An asparagine sits in the loop that ends the target, a DUF2000 domain-containing protein from Pseudomonadota, with a helix just before it and a tail of leucines and a lysine after it. A 63-residue minibinder meets this region and its surroundings with two helices and a closing loop.

Target sequence: MSHRCVLIINPALPTGLIANTAAVLALGIGKLQPDINGPLITDSEGLLHQGITQLPLPILAADVERLHSLRQQAAELVPDLQVVDFCQEAQTARSYEQYSERLAQDGRHLTYHGLLLFGPKALVTSLSGNLPLLK

Starting binder: ELEFDEPLDEEEEDIVKALQIIQKSDPGLDVKKELKRIKENEKKRIKEIDEEYGGDGFLNKLA

Folding the sequences together gives this model.
């Protein structure tokens, strides 16, 4: 089965926040799809290397408005498509509990830093295929 | 109803089906135009990866 995994991140964020956003999204999908990672490897000197992704993880660019519309469109393709999101409301929350409370109060006006899409190639491509690489 | 200049391959047909699902809640979406843009962008992304990431490693396959 030909599955793809892409990240879509707001290119206007500071470099550190872009990197952090990618890390948050990758952790989310890593829990949902642990088989993305390969096995532990022993090198020629006996050093152990933890497993890393077996899939490409391209990072694409979309601005805040586009990320919001993409998130809404992606919901139409669930559950065949898996979606991980990371928003300003999460990033600035004092705790996961406060983040949860913010989402319960108002889910319609979230400001997304990034999205991750995982699923069959056609579904991922339908949403992300028109986006440029993050530069 | 949808007419294309050339027959679609299996992957393109699956993309169109996904776009038609999205179009039901986003009627401004032009499925034919979007498919054309996706195909053009794929060529661009392949070229960029070859130039900037170097080589054809298994993690560079982004198309």
């Amino acid at each position: 089965m030909s599955h793809r995994c892409v990240l879509i991140i707001n290119p206007a964020l500071p470099t550190g926040l872009i990197a952090n956003t990618a890390a948050v999204l990758a952790l989310g999908i890593g829990k949902l799809q642990p088989d993305i990672n390969g096995p532990l490897i022993t090198d020629s000197e006996g050093l152990l290397h933890q497993g890393i992704t077996q899939l490409p993880l391209p990072i694409l660019a979309a601005d805040v408005e586009r990320l919001h519309s993409l998130r809404q469109q992606a919901a139409e393709l669930v559950p065949d498509l898996q979606v991980v999101d990371f928003c300003q409301e999460a990033q600035t929350a004092r705790s996961y509990e406060q983040y949860s409370e913010r989402l319960a109060q108002d889910g319609r006006h979230l400001t997304y830093h990034g999205l991750l899409l995982f699923g069959p190639k056609a579904l991922v491509t339908s949403l992300s295929g028109n986006l440029p690489l993050l530069k | 109803e949808l007419e294309f200049d050339e027959p679609l391959d299996e992957e393109e047909e699956d993309i169109v089906k996904a776009l038609q699902i999205i179009q039901k809640s986003d009627p401004g979406l032009d499925v034919k135009k979007e498919l054309k843009r996706i195909k053009e962008n794929e060529k661009k992304r392949i070229k960029e990866i070859d130039e900037e990431y170097g080589g054809d490693g298994f993690l560079n396959k982004l198309a």

Every structure here, and every rise, fall or standstill in binding, is a computed estimate rather than a measurement. Each variant makes replacements in the baseline, the best binder so far, so a replaced residue is always the binder's.

In helix 2, E52 forms a salt bridge with target K135. Gain, loss or no change from E52Q?

Result: A predicted gain, and E52Q enters the baseline. Q52 rests against target L133 and K135 and hydrogen bonds to the backbone of L134, while binder R45 adds bonds to the backbone of target S128 and G129. An amide can donate hydrogen bonds as well as accept them, which may suit this tail better than a charge does.

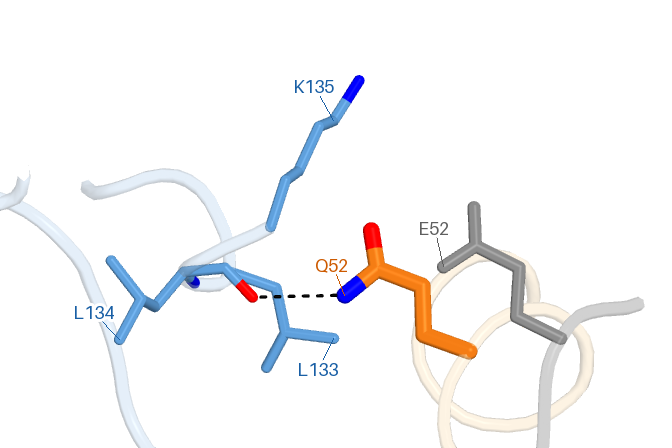
E52Q is shown with the old side chain in gray, the new one in orange, and target L133, L134 and K135 in blue. These views use one predicted model apiece and draw its polar contacts as dashes; the text goes by what most predictions agree on, which may be fewer bonds.

I21, in helix 1, lies against target E76 and L77, and Q52 holds the target's tail. Is the I21P+Q52E variant a poorer binder than the baseline?

Result: Yes, it is predicted to be far poorer, and no reliable bound arrangement emerges. Proline lacks the backbone NH that a helix needs, and Q52E undoes the earlier gain, so both may contribute.

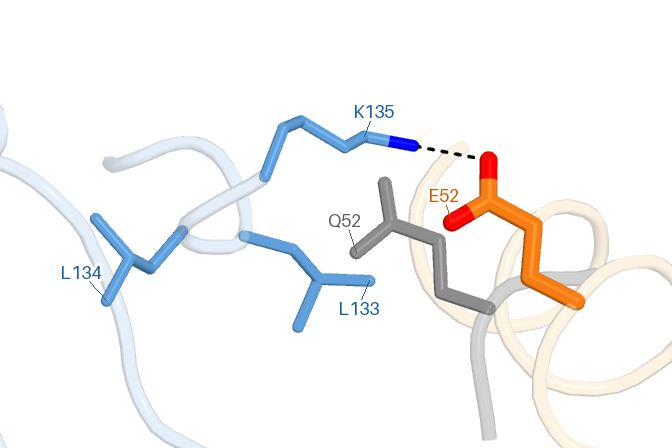
Q52E is shown beside target L133, L134 and K135.

A63, at the binder's end, hydrogen bonds through its backbone to target R4. Could A63E boost binding?

Result: No, predicted binding stays about level, and the baseline keeps A63. Glutamate makes the same backbone bond without forming a salt bridge, so its side chain seems to add little.

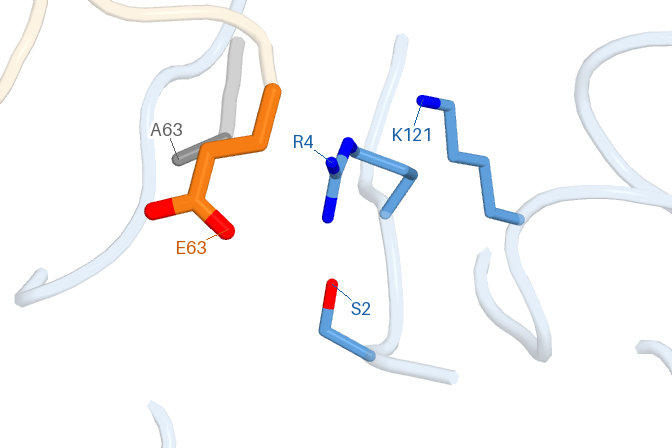
A63E is shown near target S2, R4 and K121.

S25 in helix 1 touches target E76, Q52 engages target L133 through K135, and A63 bonds to target R4. Which direction does binding move with S25Y+Q52F+A63W?

Result: Downward, by prediction. Y25 still meets target E76, but F52 keeps only target K135, and W63 merely brushes the target. Binder Y53 also loses its bond to the backbone of target I59. The aromatic rings seem to cost hydrogen bonds while adding little packing.

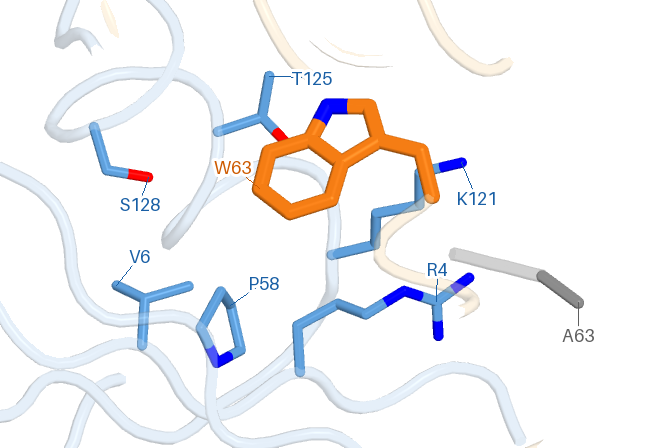
A63W is shown near target R4, P58 and K121, with the old binder laid onto the new pose.

L19 in helix 1 rests on target S126. In helix 2, E34 hydrogen bonds to target N130 and E48 touches target L133. Is L19W+E34Y+E48S bad news for binding?

Result: Yes, predicted binding suffers greatly. The binder cannot be placed with confidence, so contacts offer no explanation. Crowding by the large rings is one possibility.

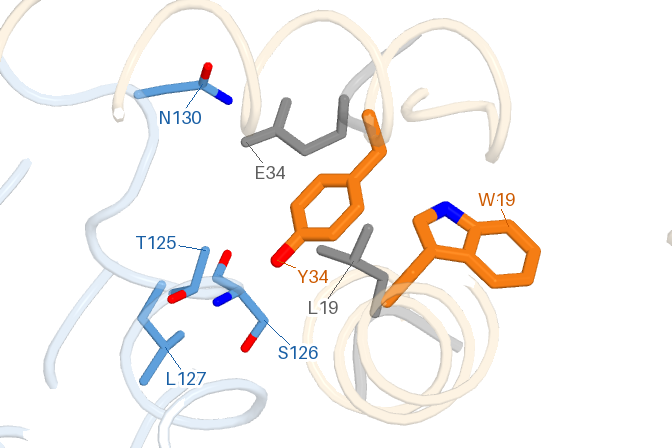
E34Y and L19W are shown near target T125, S126, L127 and N130, with the variant laid onto the earlier design's pose.

I38 in helix 2 sits against target T125 and G129, its backbone bonded to target N130. L62 in the closing loop touches target P58, its backbone bonded to target R4. What's the binding verdict on I38R+L62I?

Result: Unfavorable, with much weaker predicted binding. R38 bonds to the backbone of target T125 and S126 but brings its positive charge near target R66, and binder I15 loses contact with T125 and S126. I62 keeps the old contacts and adds target P56, which makes the arginine the likelier cause.

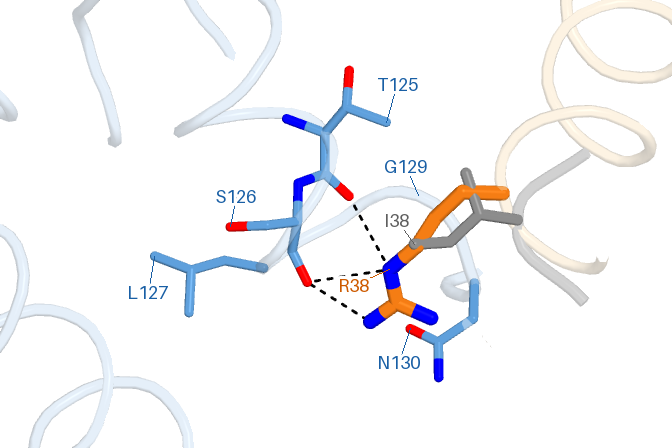
I38R is shown among target T125, S126, G129 and N130.

Along helix 1, D14 grazes target A122 and L19 leans on target S126. Gain, loss or no change from D14Y+L19A?

Result: A large predicted loss. Y14 reaches target M1, D80, P120 and L123, but A19 has no lasting contact, and binder E11 and I15 lose packing against the target's K121 to S126 stretch. Adding bulk at one point and removing it at another may tip helix 1 out of place.

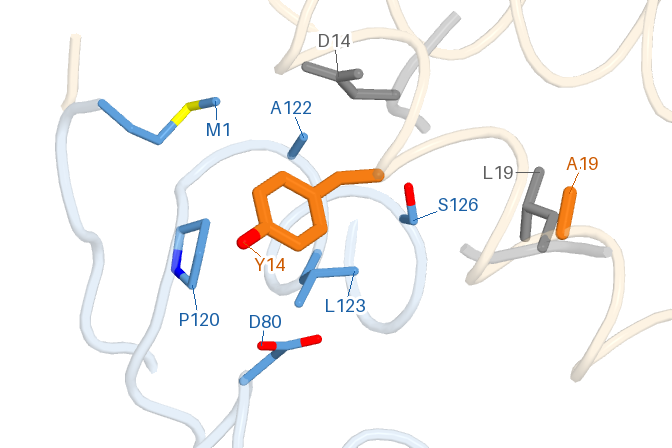
D14Y and L19A are shown with target M1, D80, P120, A122, L123 and S126.

A18 in helix 1 touches target L123, S25 touches target E76, and N41 in helix 2 bonds to the backbone of target G129. Is A18S+S25M+N41Q a poorer binder than the baseline?

Result: Yes, far poorer in the prediction. S18 keeps its contact and M25 adds target Q73, while Q41 lies along target N130, L131 and P132 without the backbone bond. Binder I21 and I22 lose target E76 and L77, respectively. Both the missing bond and the looser helix 1 could matter.

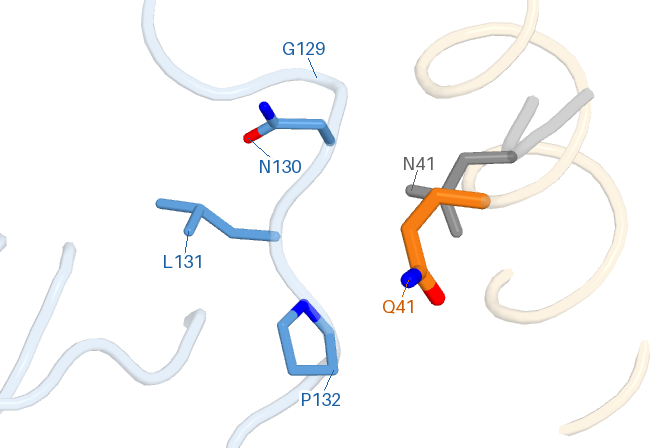
N41Q is shown beside target G129, N130, L131 and P132.

S25 contacts target E76, while L62 contacts target P58 and R4. Could S25G+L62Q strengthen the binder's hold?

Result: No, binding is expected to stay about level, and the baseline stands. G25 makes no consistent contact, Q62 shifts to target P56, and binder I38 picks up target S126. The contacts given up appear to be either modest or compensated.

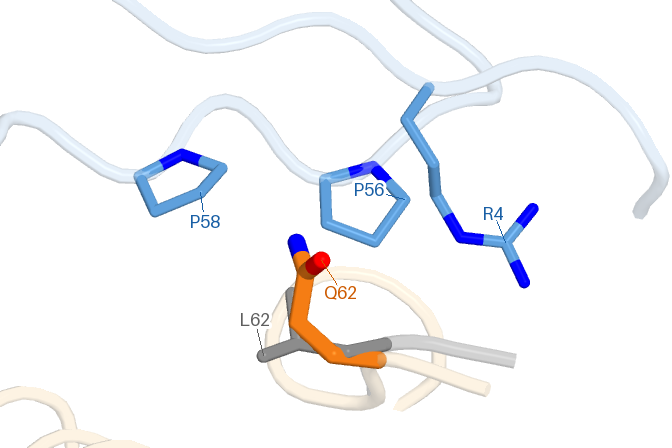
L62Q is shown with target R4, P56 and P58.

E48 lies against target L133, and L62 sits on target P58 with its backbone bonded to target R4. Which direction does binding move with E48D+L62I?

Result: Upward in the prediction, and both replacements join the baseline. D48 still touches target L133, and I62 adds target P56 to the old contacts, although binder Q52 loses its bond to target L134. Isoleucine's branching may fit the two prolines well. Yet L62I also appears in the much poorer I38R variant, and neither replacement is tested alone, so the credit stays with the pair.

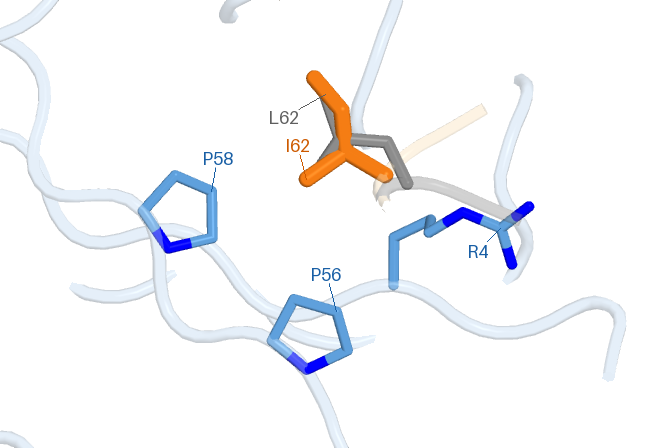
L62I is shown with target R4, P56 and P58.

E34 hydrogen bonds to target N130. R45, further along helix 2, lies on target L60 and bonds to the backbone of target S128 and L131. Is E34T+R45Q bad news for binding?

Result: No, the predicted news is neutral, and neither replacement is kept. T34 hardly reaches target N130, while Q45 leaves target L60 but preserves the backbone bonds. Glutamine can apparently stand in for arginine as a hydrogen bond donor.

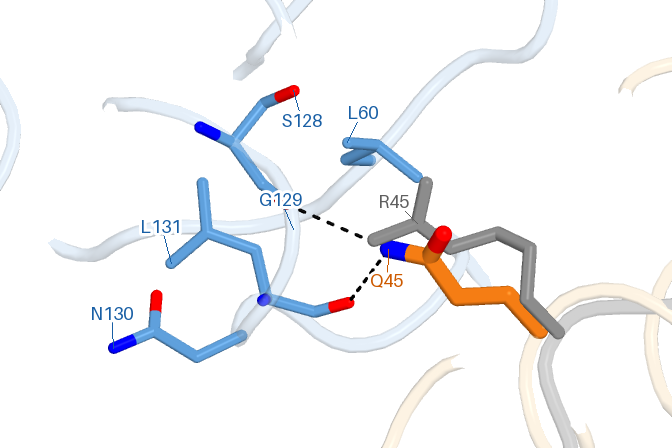
R45Q is shown near target L60, S128 and L131.

In helix 1, E11 forms a salt bridge with target K121, and the small A18 meets target L123. What's the binding verdict on E11F+A18F?

Result: Unfavorable, with weaker modelled binding. F11 spreads over target K121, A122 and T125, and F18 over target A122 and L123. However, the salt bridge is gone, and binder I21 and S25 no longer lie against target E76. The rings may prop the far end of the helix away.

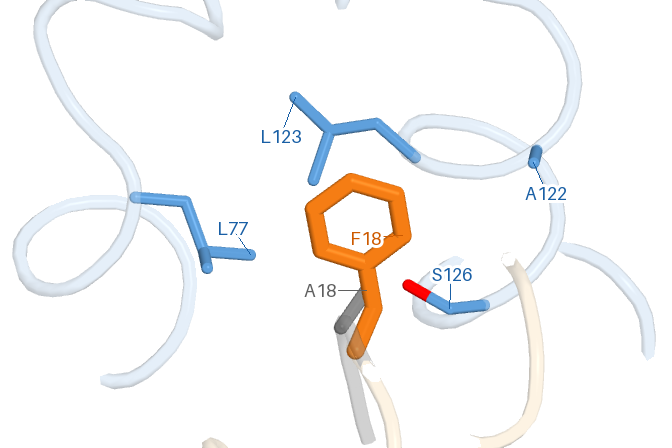
A18F is shown among target L77, A122, L123 and S126.

R37 in helix 2 rests on target N130, R45 engages target L60, S128 and L131, and A63 bonds to target R4. Gain, loss or no change from R37E+R45Q+A63D?

Result: No real change is predicted, so the baseline stays. E37 only skims target N130, and D63 only skims target R4 and K121. Q45 again keeps the backbone bonds, which may be why binding is expected to hold.

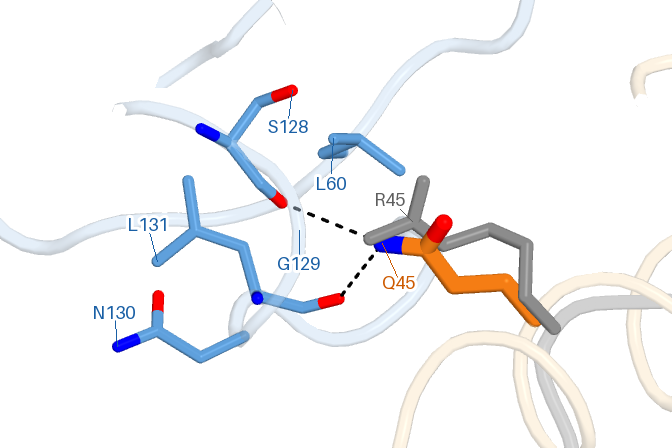
R45Q is shown with target L60 and S128 through L131.

D14 lightly touches target A122. In the closing loop, L59 covers target T53 and L55, and I62 covers target P56 and P58 while bonding to R4. Is D14G+L59V+I62T a poorer binder than the baseline?

Result: Yes, it is computed to be poorer. V59 gains a backbone bond with target L57 but loses L55, and T62 retains only a faint contact with target P58. Reduced hydrophobic packing is a plausible cause, though G14, still at the edge of the interface, could also destabilize helix 1.

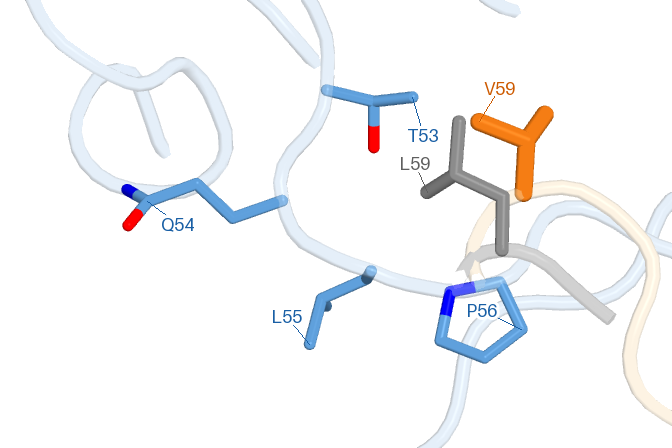
L59V is shown beside target T53, Q54, L55 and P56.

R45 reaches target L60 and the backbone of S128 and L131, and A63 bonds to target R4. Could R45Q+A63D boost binding?

Result: No, modelled binding stays about level, and the baseline is unchanged. Both positions keep their hydrogen bonds, with Q45 giving up target L60. The earlier variant that also carries R37E fares similarly, suggesting that R37E does little in this company.

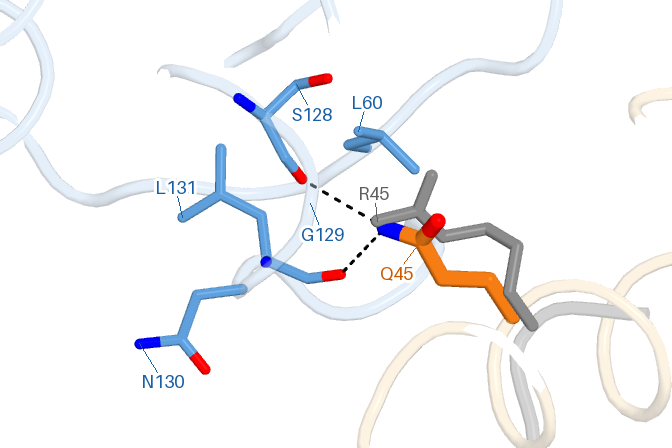
R45Q is shown alongside target L60, S128, G129, N130 and L131.

A18 faces target L123, and L59 lies over target T53 and L55. Which direction does binding move with A18R+L59A?

Result: Steeply downward, by prediction, with no trustworthy complex to inspect. Arginine may be too large and polar for the spot beside target L123, and alanine may be too short to replace the loop's leucine. The two effects cannot be separated.

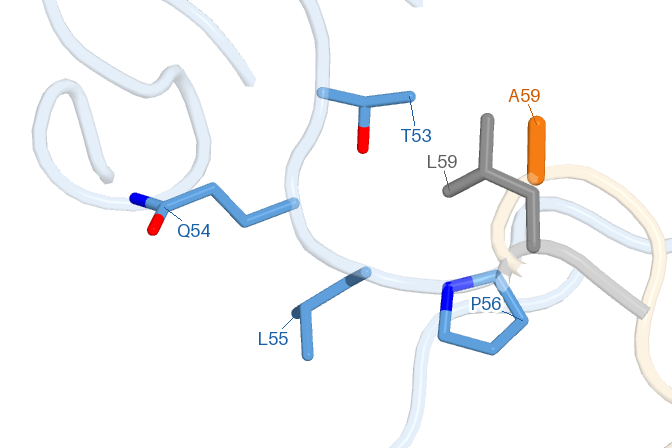
L59A is shown with target T53, Q54, L55 and P56.

E34 hydrogen bonds to target N130, R37 rests on that same asparagine, and A63 bonds to target R4. Is E34T+R37E+A63D bad news for binding?

Result: No, it is good news: predicted binding rises, and all three enter the baseline. E37 now hydrogen bonds to target N130, T34 only grazes it, and D63 keeps the backbone bond to target R4. Removing the acid at 34 may leave room for one at 37. Each replacement has appeared in a neutral variant with R45Q, so the gain may depend on the combination, on keeping R45, or on both.

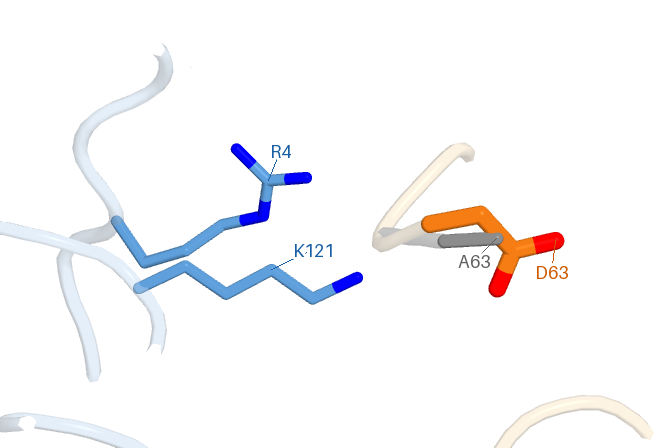
A63D is shown near target R4 and K121.

The best design overall carries E34T+R37E+E48D+E52Q+L62I+A63D. It is predicted to bind far better than the starting binder, and its interface is modelled with confidence.

Final binder: ELEFDEPLDEEEEDIVKALQIIQKSDPGLDVKKTLKEIKENEKKRIKDIDEQYGGDGFLNKID

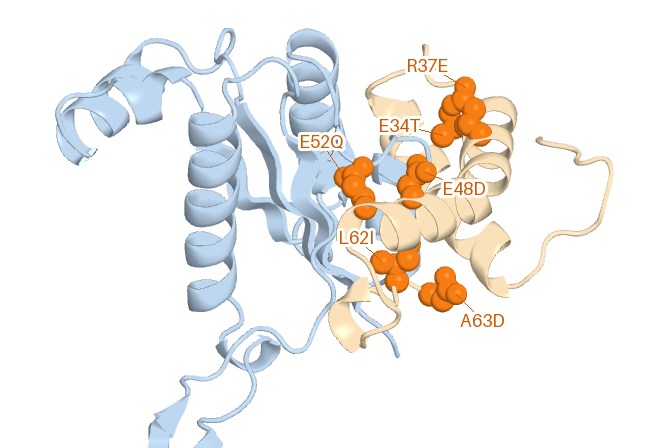
The whole final complex is shown with the target in pale blue, the binder in pale orange, and the side chains that differ from the start as orange spheres.

Along the binder's helix 1, the predictions favor medium-sized hydrophobic side chains: I15 and L19 against the target's A122 to S126 stretch, and I21 and I22 around target L77. Acidic E11 and D26 flank them, meeting target K121 and Q73. Alanine is the safest choice at 18, since every variant that changes it fares worse, though always with other replacements present.

Along helix 2, they favor hydrogen bond donors facing the target's backbone from S128 to L131, supplied by N41 and R45, with glutamine tolerated at 45. They also favor an uncharged, hydrophobic I38 and a hydrogen bond partner for target N130, here E37 alongside T34. Binder D48, I49, Q52 and Y53 gather around target L133, and glutamine over glutamate at 52 is the one gain traced to a single replacement. In the closing loop, hydrophobic F58, L59 and I62 suit the target's T53 to P58 stretch, while position 63 bonds through its backbone and accepts alanine or an acid.

The predictions disfavor variants that put proline or large aromatic rings into helix 1, bring a positive charge near target R66, or shorten binder L19 or L59. These warnings all come from combined replacements, and several share a pattern: new contacts do not pay when the established ones along helix 1 are lost.